The target is a GP-PDE domain-containing protein from Ahrensia: MSDLSFLTRSPIAHRGLHDGNKAVFENSMAAMLAAVEHGYAIELDVQLSGDDRAMVFHDSKLGRVTANQNPVKALKASELAEITLGGTSDVVNTLEEVLHAVNGKVSVVIEMKGDGNQADAERLARAVAGAVEDYNGEVAVMSFEHDLLQAFRATGSKCPLGLTALGVDDAALEKHRAALDYGIEFVSFYVKELPNAFVSEVREIHKMPVITWTVRTQDDVALTNQYADQMTFEGFLP

The starting binder is a nanobody: QVQLVETGGGLVQPGGSLRLSCTASGFTLSKSSNTWYRQAPGKQRELVAVIRNFEPEINYTDSVRGRFTISRDNTKNMVYLQMNSLKPEDTAVYYCNVYTEGSWGQGTQVTVSS

Computed backbone of the complex, before any changes:
Amino acid sequence: MSDLSFLTRSPIAHRGLHDGNKAVFENSMAAMLAAVEHGYAIELDVQLSGDDRAMVFHDSKLGRVTANQNPVKALKASELAEITLGGTSDVVNTLEEVLHAVNGKVSVVIEMKGDGNQADAERLARAVAGAVEDYNGEVAVMSFEHDLLQAFRATGSKCPLGLTALGVDDAALEKHRAALDYGIEFVSFYVKELPNAFVSEVREIHKMPVITWTVRTQDDVALTNQYADQMTFEGFLP
Amino acid sequence: QVQLVETGGGLVQPGGSLRLSCTASGFTLSKSSNTWYRQAPGKQRELVAVIRNFEPEINYTDSVRGRFTISRDNTKNMVYLQMNSLKPEDTAVYYCNVYTEGSWGQGTQVTVSS
């Protein structure tokens, strides 16, 4: 069993330490370096580019936080590197560029974003596994998408793998439990649905750490302290 | 299609023992984590014991630790739950389950009463 104490040691900055996309944008290099400066762990999102690179970006399409309206997958990494986030000088970075800049100073939790296509899941999983293979820092990988979890484990990477989840009806709980057979070692669960049977089973019986998302209020902090092991936070300094 | 069949339940005095068995058809039990859950009247189904599909992870809920033992016989494709020092609060329908398939059997009733 891997030593996963790094996942619970420090609060985790959701998409880096941003200010709500005013001067410092989510998933930007500036947000990552701000998290490093404050000593927070980093959660970040990765999407597949048109040339099979892992790009640090949350949405499948660029238009919410850039002037470009294309899907991330429609552009090569070199084209994405020219696209600025809002009115800032920050651009869309590769996962490798962000990991190099963080340089092991804080832990990084990487969320892989799926598009429902198995071949794309395999490509993204390989890109992420390649990026973390020689990285000397503390890093973990997670996803909501079961095909990405299985694809990542199939790469042979030893990087810790986790399930990102929400939903507490019977069908959702059964789906979450199925992920335990994919070799996951931690869970990131929606804070508003605590407590629940799956998180209790994971922590108390499977002996896995549980982190929460996205903690924005003191009530969310209290739920995390009572029923989980660490928060992924946004919008305040814990 | 995966089918799970639980047997071995019954009525027993406090302090007694029972051994539950689970057979699977359509599925090799060693390919998934194997579990025992229980459901008392008016309560939600709860996980009691697990053998993970990778080694050597056997775990129990705290209320049964030291009294219950989960085991698997791969040659017979069977999972067992040995229940010792039974208490009235162990009264429930017991279900075996495999995580990958999500199927539930009908369960086997365990009643602990004087």
């Amino acid at each position: 069993m891997s030593d996963l104490s790094f996942l619970t040691r420090s609060p985790i900055a959701h998409r880096g330490l941003h200010d709500g996309n005013k001067a410092v944008f989510e998933n930007s290099m500036a947000a990552m370096l701000a998290a490093v400066e404050h000593g927070y762990a980093i959660e970040l999102d990765v999407q597949l580019s048109g040339d099979d690179r892992a790009m640090v970006f949350h949405d499948s399409k660029l238009g919410r936080v850039t002037a470009n309206q294309n899907p991330v997958k429609a552009l090569k990494a070199s084209e994405l590197a020219e696209i600025t986030l809002g009115g800032t000088s920050d651009v869309v970075n590769t996962l490798e560029e962000v990991l190099h800049a963080v340089n092991g100073k804080v832990s990084v939790v990487i969320e892989m974003k799926g598009d429902g296509n198995q071949a794309d899941a395999e490509r993204l999983a390989r890109a992420v596994a390649g990026a973390v293979e020689d990285y000397n820092g503390e890093v973990a990988v997670m996803s909501f998408e079961h095909d990405l979890l299985q694809a990542f484990r199939a790469t042979g990477s030893k990087c810790p793998l986790g399930l990102t989840a929400l939903g507490v009806d019977d069908a959702a709980l059964e789906k979450h439990r199925a992920a335990l057979d994919y070799g996951i070692e931690f869970v990131s669960f929606y804070v508003k649905e605590l407590p629940n049977a799956f998180v209790s089973e994971v922590r108390e019986i499977h002996k896995m750490p549980v982190i929460t998302w996205t903690v924005r209020t003191q009530d969310d902090v209290a739920l995390t302290n009572q029923y989980a092991d660490q928060m992924t936070f946004e919008g305040f300094l814990p | 299609q995966v089918q799970l069949v639980e047997t071995g339940g019954g009525l027993v005095q406090p302090g007694g023992s029972l051994r539950l068995s689970c057979t699977a058809s359509g599925f090799t039990l060693s390919k998934s984590s194997n579990t025992w859950y229980r459901q008392a009247p008016g309560k939600q189904r709860e996980l009691v014991a697990v053998i993970r599909n990778f080694e050597p992870e056997i775990n129990y809920t705290d209320s049964v630790r030291g009294r219950f033992t989960i085991s698997r016989d791969n040659t017979k494709n069977m999972v067992y739950l040995q229940m010792n020092s039974l208490k009235p609060e162990d009264t429930a329908v017991y279900y075996c389950n495999v995580y990958t398939e999500g199927s539930w059997g009908q369960g086997t009733q365990v009643t602990v009463s004087s």

The site is mostly helical, combining charged target residues (E174, R177, D181, E201) with L180, I205 and H206. The binder's S32 and S33 hydrogen-bond to D181, its Y99 lies against R177, L180 and H206, and its framework reaches E174, R177, E201 and I205. Numbering is sequential along each chain, with no antibody scheme. All structures and binding effects here come from computation rather than measurement.

## Trial 1: N53K

The binder's N53, in CDR2, rests against the target's D181. Once N53K is in place, the binder is predicted to bind more tightly, and this becomes the working design. K53 keeps that contact, probably helped by placing a positive charge near an acid. The binder's R52 also gains packing against H206, and its F54 against D181 and Y182.

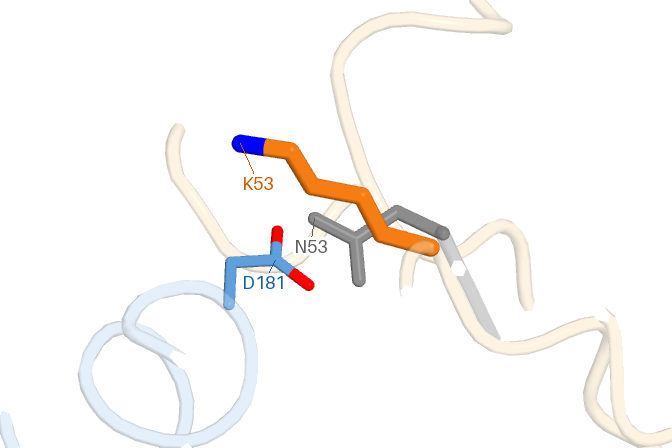
N53K beside D181, with the old side chain gray, the new one orange and the target blue. Each close-up shows one of several predicted models, with close polar atoms joined by dashes; the discussion ignores those that don't recur across predictions.

## Trial 2: R52L + F54V + T100S

The binder's R52 touches H206, its F54 covers D181, Y182 and G183, and its T100, in CDR3, meets D181. This variant is one to drop, with far worse predicted binding. It has no reliable placement on the target. Shrinking two large CDR2 side chains may remove support, but no substitution is isolated.

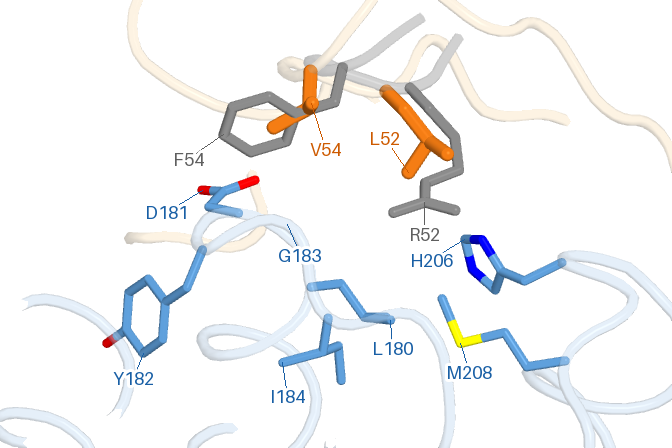
R52L and F54V near the target's D181, Y182, G183 and H206.

## Trial 3: F54V + E55D

F54V returns alongside a change at E55, which only grazes the target's M1. Introducing the pair leaves predicted binding about the same, so neither is kept. V54 just brushes D181 and G183, and D55 has no steady contact. The aromatic ring seems dispensable, shifting suspicion for trial 2 toward R52L or T100S.

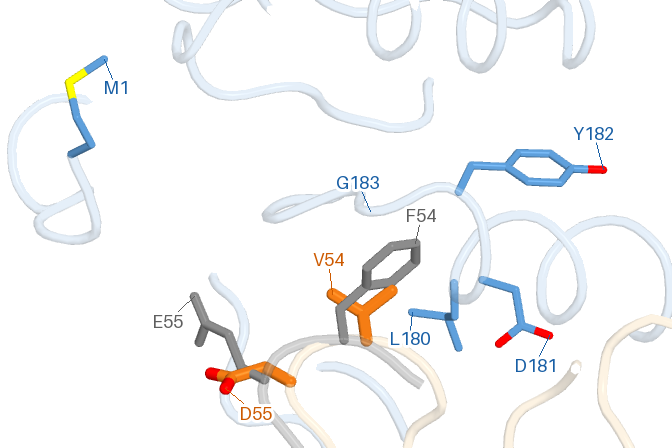
F54V and E55D near the target's M1, D181, Y182 and G183.

## Trial 4: P56G

P56 sits in CDR2 without a lasting target contact. With P56G in place, the binder is expected to bind much as before, and the working design stands. Glycine finds no partner either. The binder's R52 loses its packing against H206, apparently at little cost.

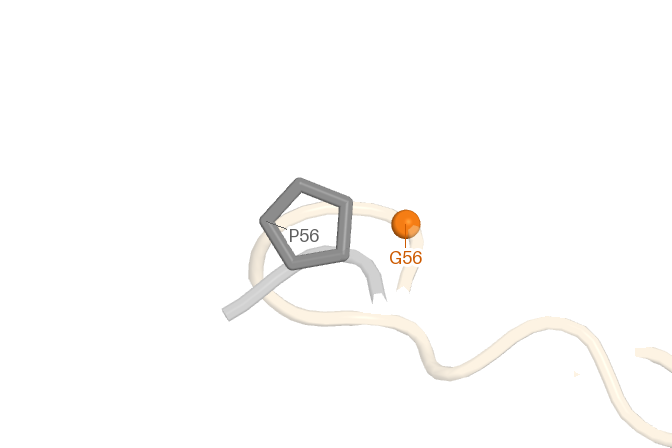
P56G, with no target residue close enough to draw.

## Trial 5: R52G + F54W

The binder's R52 leans on H206, and its F54 on D181, Y182 and G183. This variant is discarded, as modelled binding is far worse. No dependable bound arrangement emerges. Losing arginine is the common thread with trial 2, although the bulkier tryptophan could also interfere.

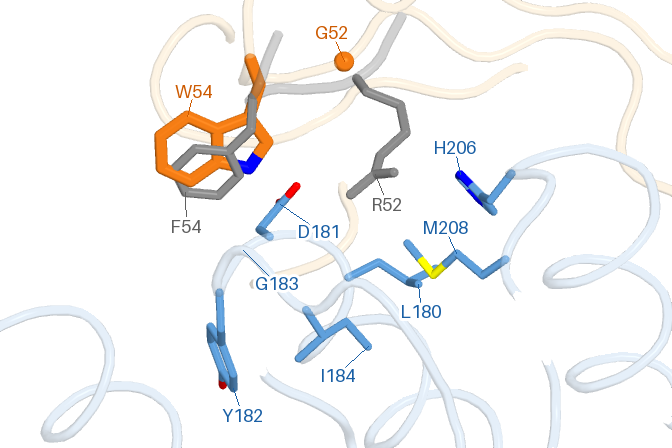
R52G and F54W near the target's D181, Y182, G183 and H206.

## Trial 6: P56G + E57K + T100S

Of these binder residues, only T100 has a steady contact, against D181. Introducing all three raises predicted binding, giving a new working design. S100 makes a backbone hydrogen bond to D181, K57 grazes the target's M1, and G56 stays clear. The binder's F54 leaves D181 and Y182. The new bond, or the charge reversal near an acidic site, may explain the gain, since P56G alone made little difference.

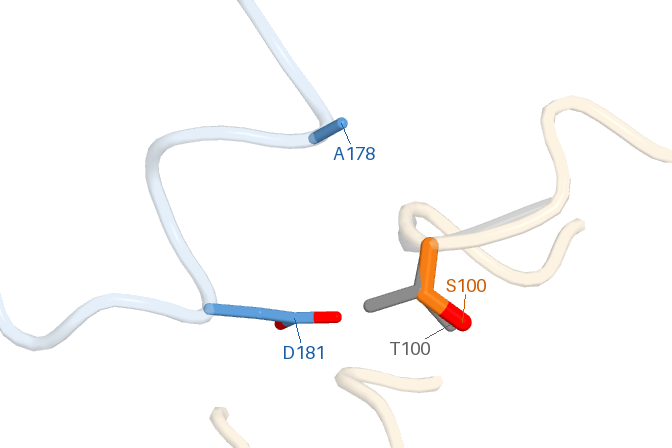
T100S beside the target's A178 and D181.

## Trial 7: F54P + Y99R + S100N

The binder's F54 now lies against R153 and G183, and its S100 bonds to D181. Its Y99 packs against R177, L180 and H206 and hydrogen-bonds to the last. With these substitutions, predicted binding is far looser, and they are dropped. The complex is too uncertain to read. Arginine at 99 would replace an aromatic ring with a positive charge beside R177, one plausible cause among several.

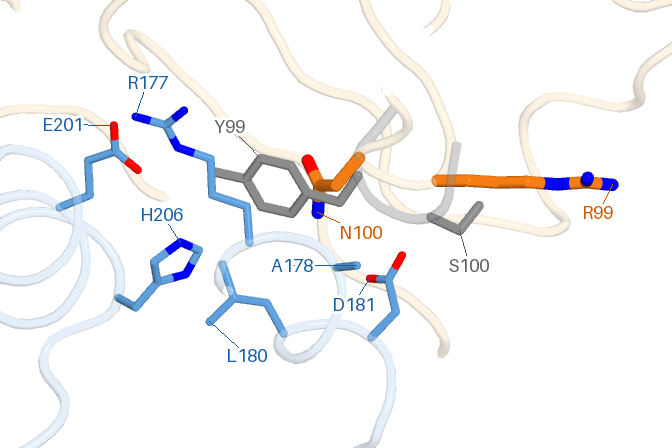
Y99R and S100N near the target's R177, L180, D181 and H206.

## Trial 8: S32T + N97L + G102D

S32, in CDR1, hydrogen-bonds to D181, while N97 and G102, in CDR3, skim the target's E174. The variant is rejected, with much weaker predicted binding. It settles into no trustworthy position. Threonine might crowd D181, or the new aspartate might repel E174, but these effects cannot be separated from N97L.

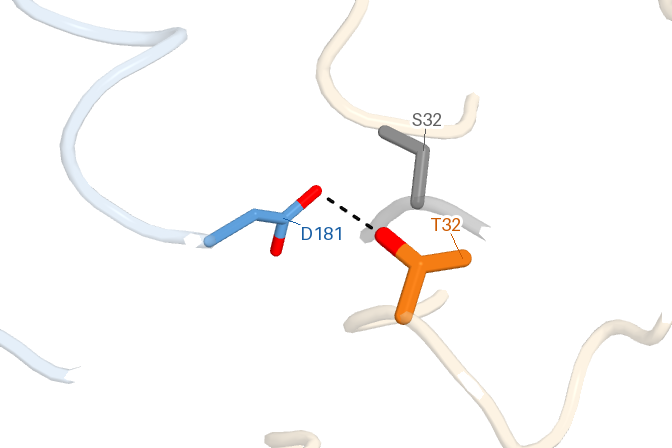
S32T beside the target's D181.

## Trial 9: S32N + S33Y + K53T

All three original residues meet the target's D181, the serines through hydrogen bonds and K53 through packing. Introducing this set sharply lowers predicted binding, so it is left behind. There is no credible complex to inspect, but larger CDR1 side chains may not fit where the serines approach the aspartate.

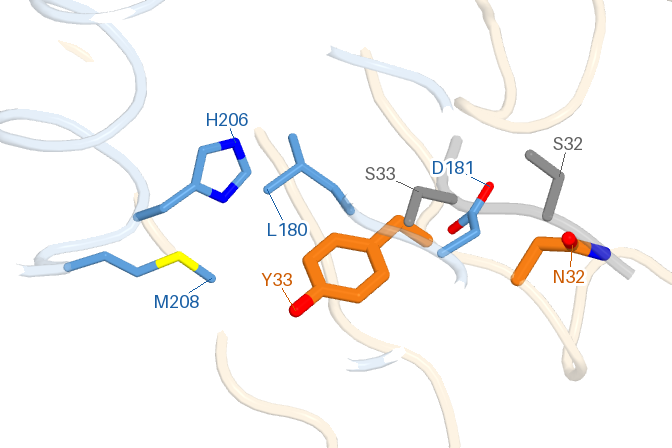
S32N and S33Y near the target's L180, D181, H206 and M208.

## Trial 10: K53A + Y99F

The binder's K53 rests on D181, and its Y99 adds a hydrogen bond to H206 to its ring packing. Once both are replaced, the binder is predicted to hold far more loosely, and the pair is dropped. A53 scarcely reaches D181. F99 still packs but cannot make the H206 bond, and the framework's Y37 and W104 lose contacts with E201 and E174 respectively. The missing hydroxyl, the missing charge or both could be responsible.

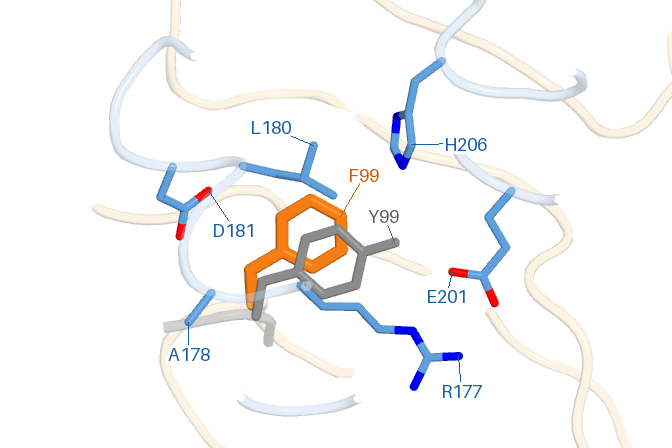
Y99F among the target's R177, L180, D181 and H206.

## Trial 11: S32G + V50Q + F54L

The binder's S32 bonds to D181, its V50 touches H206, and its F54 meets R153 and G183. This variant is set aside, with far poorer computed binding. Its placement is unresolved. Glycine removes a hydroxyl and glutamine puts a longer, polar group into a packing position, and either could hurt.

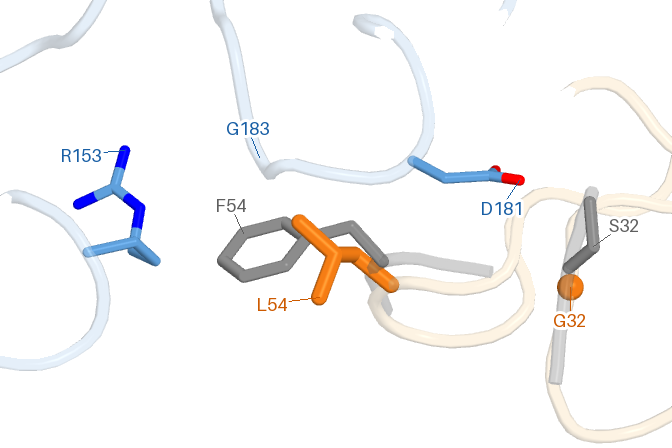
S32G and F54L near the target's R153, D181 and G183.

## Trial 12: N59G

N59, in CDR2, lies against the target's I205. Introducing N59G leaves predicted binding essentially intact, and it is not carried forward. G59 hardly reaches I205, and the binder's Y37 and W104 lose some packing. The asparagine side chain appears to contribute little.

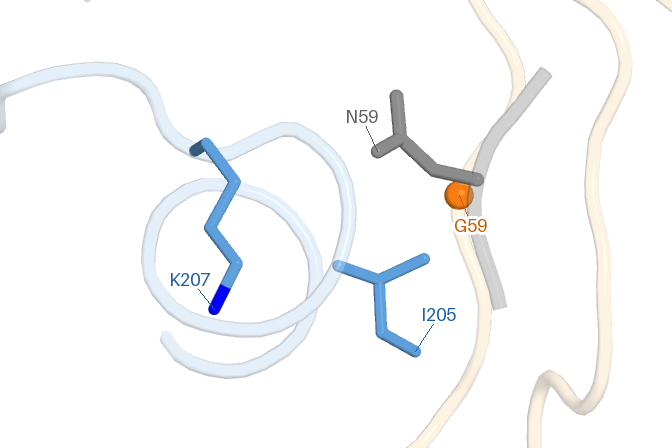
N59G beside the target's I205 and K207.

## Trial 13: K31Y + Y99Q

K31, in CDR1, only brushes D181, whereas the binder's Y99 engages R177, L180 and H206. With both substituted, expected binding is far weaker, and the working design stays. No convincing complex forms. Every replacement of Y99 so far accompanies a large loss, which suggests the tyrosine matters, though none was made alone.

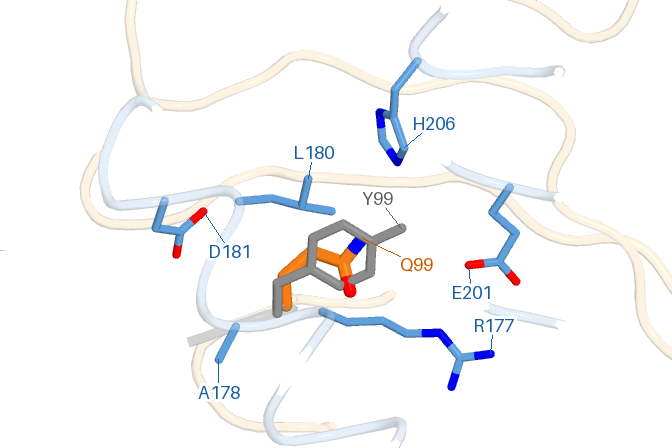
Y99Q among the target's R177, L180, D181 and H206.

## Trial 14: E55D + N59E

The binder's E55 has no steady partner, and its N59 rests on I205. This variant is a keeper: it is predicted to bind better and becomes the working design. E59 retains the I205 contact, and D55 grazes M1. The binder's R52 gains a hydrogen bond to the H206 backbone and its F54 regains Y182, while its W104 loses packing against E174. Attraction between E59 and the target's nearby K207 may help, though neither substitution is isolated.

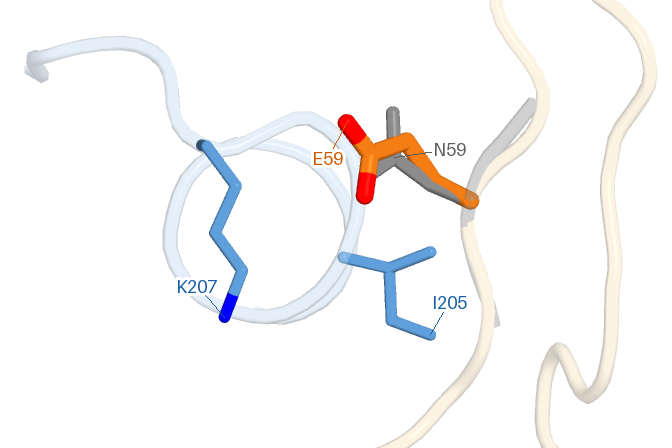
N59E beside the target's I205 and K207.

## Trial 15: S33R + E59Q + G102A

The binder's S33 hydrogen-bonds to D181 through backbone and side chain, its E59 touches I205, and its G102 skims E174. Introducing the trio greatly lowers predicted binding, and it is discarded. No clear binding position remains. As in trial 9, bulk at position 33 is a likely culprit.

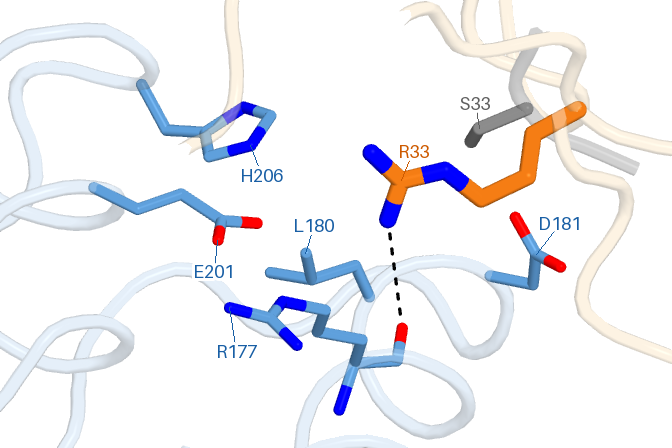
S33R near the target's R177, L180, D181 and H206.

## Trial 16: V50L

V50, in CDR2, sits against the target's H206. Once leucine takes its place, the binder is predicted to bind more loosely, so valine stays. L50 still meets H206, but the binder's R52 loses its packing there and its F54 leaves Y182. The larger side chain probably nudges the loop out of position.

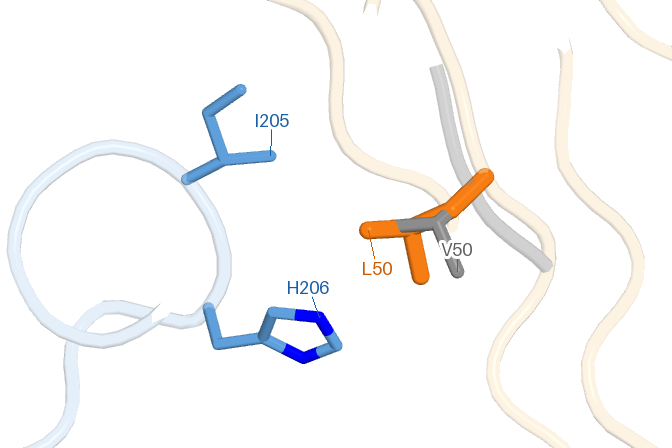
V50L beside the target's I205 and H206.

## Trial 17: R52Y + E101Q

The binder's R52 packs against H206 and hydrogen-bonds to its backbone and side chain, while E101, in CDR3, has no lasting contact. The variant is dropped for worse predicted binding. Y52 keeps the packing and the side-chain bond but lacks the backbone bond. The binder also loses V50's packing on H206, E59's on I205, and Y99's bond to H206. Tyrosine seems only a partial stand-in for arginine, though E101Q may contribute.

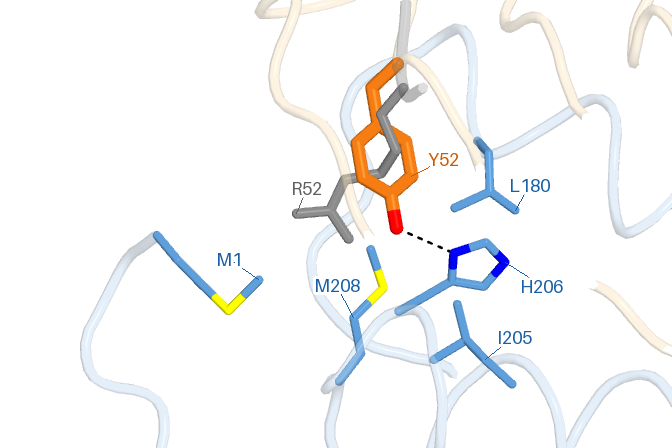
R52Y near the target's L180, I205, H206 and M208.

## The final design

The best design comes from trial 14 and carries N53K + E55D + P56G + E57K + N59E + T100S: QVQLVETGGGLVQPGGSLRLSCTASGFTLSKSSNTWYRQAPGKQRELVAVIRKFDGKIEYTDSVRGRFTISRDNTKNMVYLQMNSLKPEDTAVYYCNVYSEGSWGQGTQVTVSS

It is predicted to bind far better than the starting nanobody, with a confidently modelled interface.

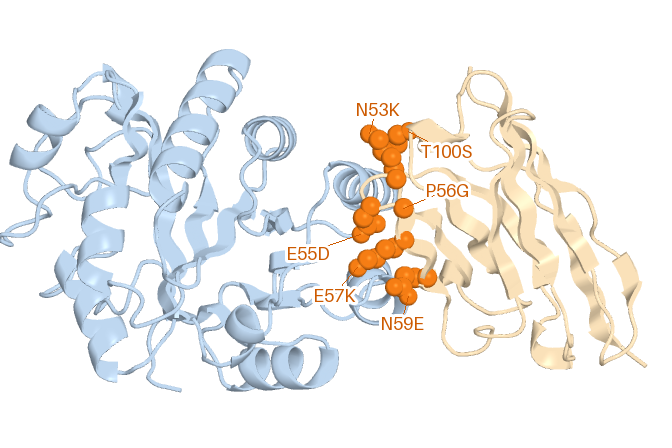
The final complex, with the target pale blue, the binder pale orange and the changed side chains as orange spheres.

## What this target wants

The predictions favor a binder built around the target's D181 and H206. For D181, they favor small hydrogen-bonding serines at binder positions 32 and 33, with lysine at 53. For H206, they favor a compact valine at 50, arginine at 52 and tyrosine at 99, whose ring also covers R177 and L180.

The unchanged framework extends the interface: Y37 bonds to the target's R177 and E201, L47 and T61 rest on I205, D62 forms a salt bridge with K207, and W104 bonds to E174. Binder positions 54 to 57 and 59 appear more forgiving, with gains from sets containing K57 and S100, or D55 and E59.

The changes to avoid are extra bulk at 33 or 50 and the loss of S32, R52 or Y99. Of these, only position 50 was changed alone, so the other warnings rest on patterns across combined substitutions.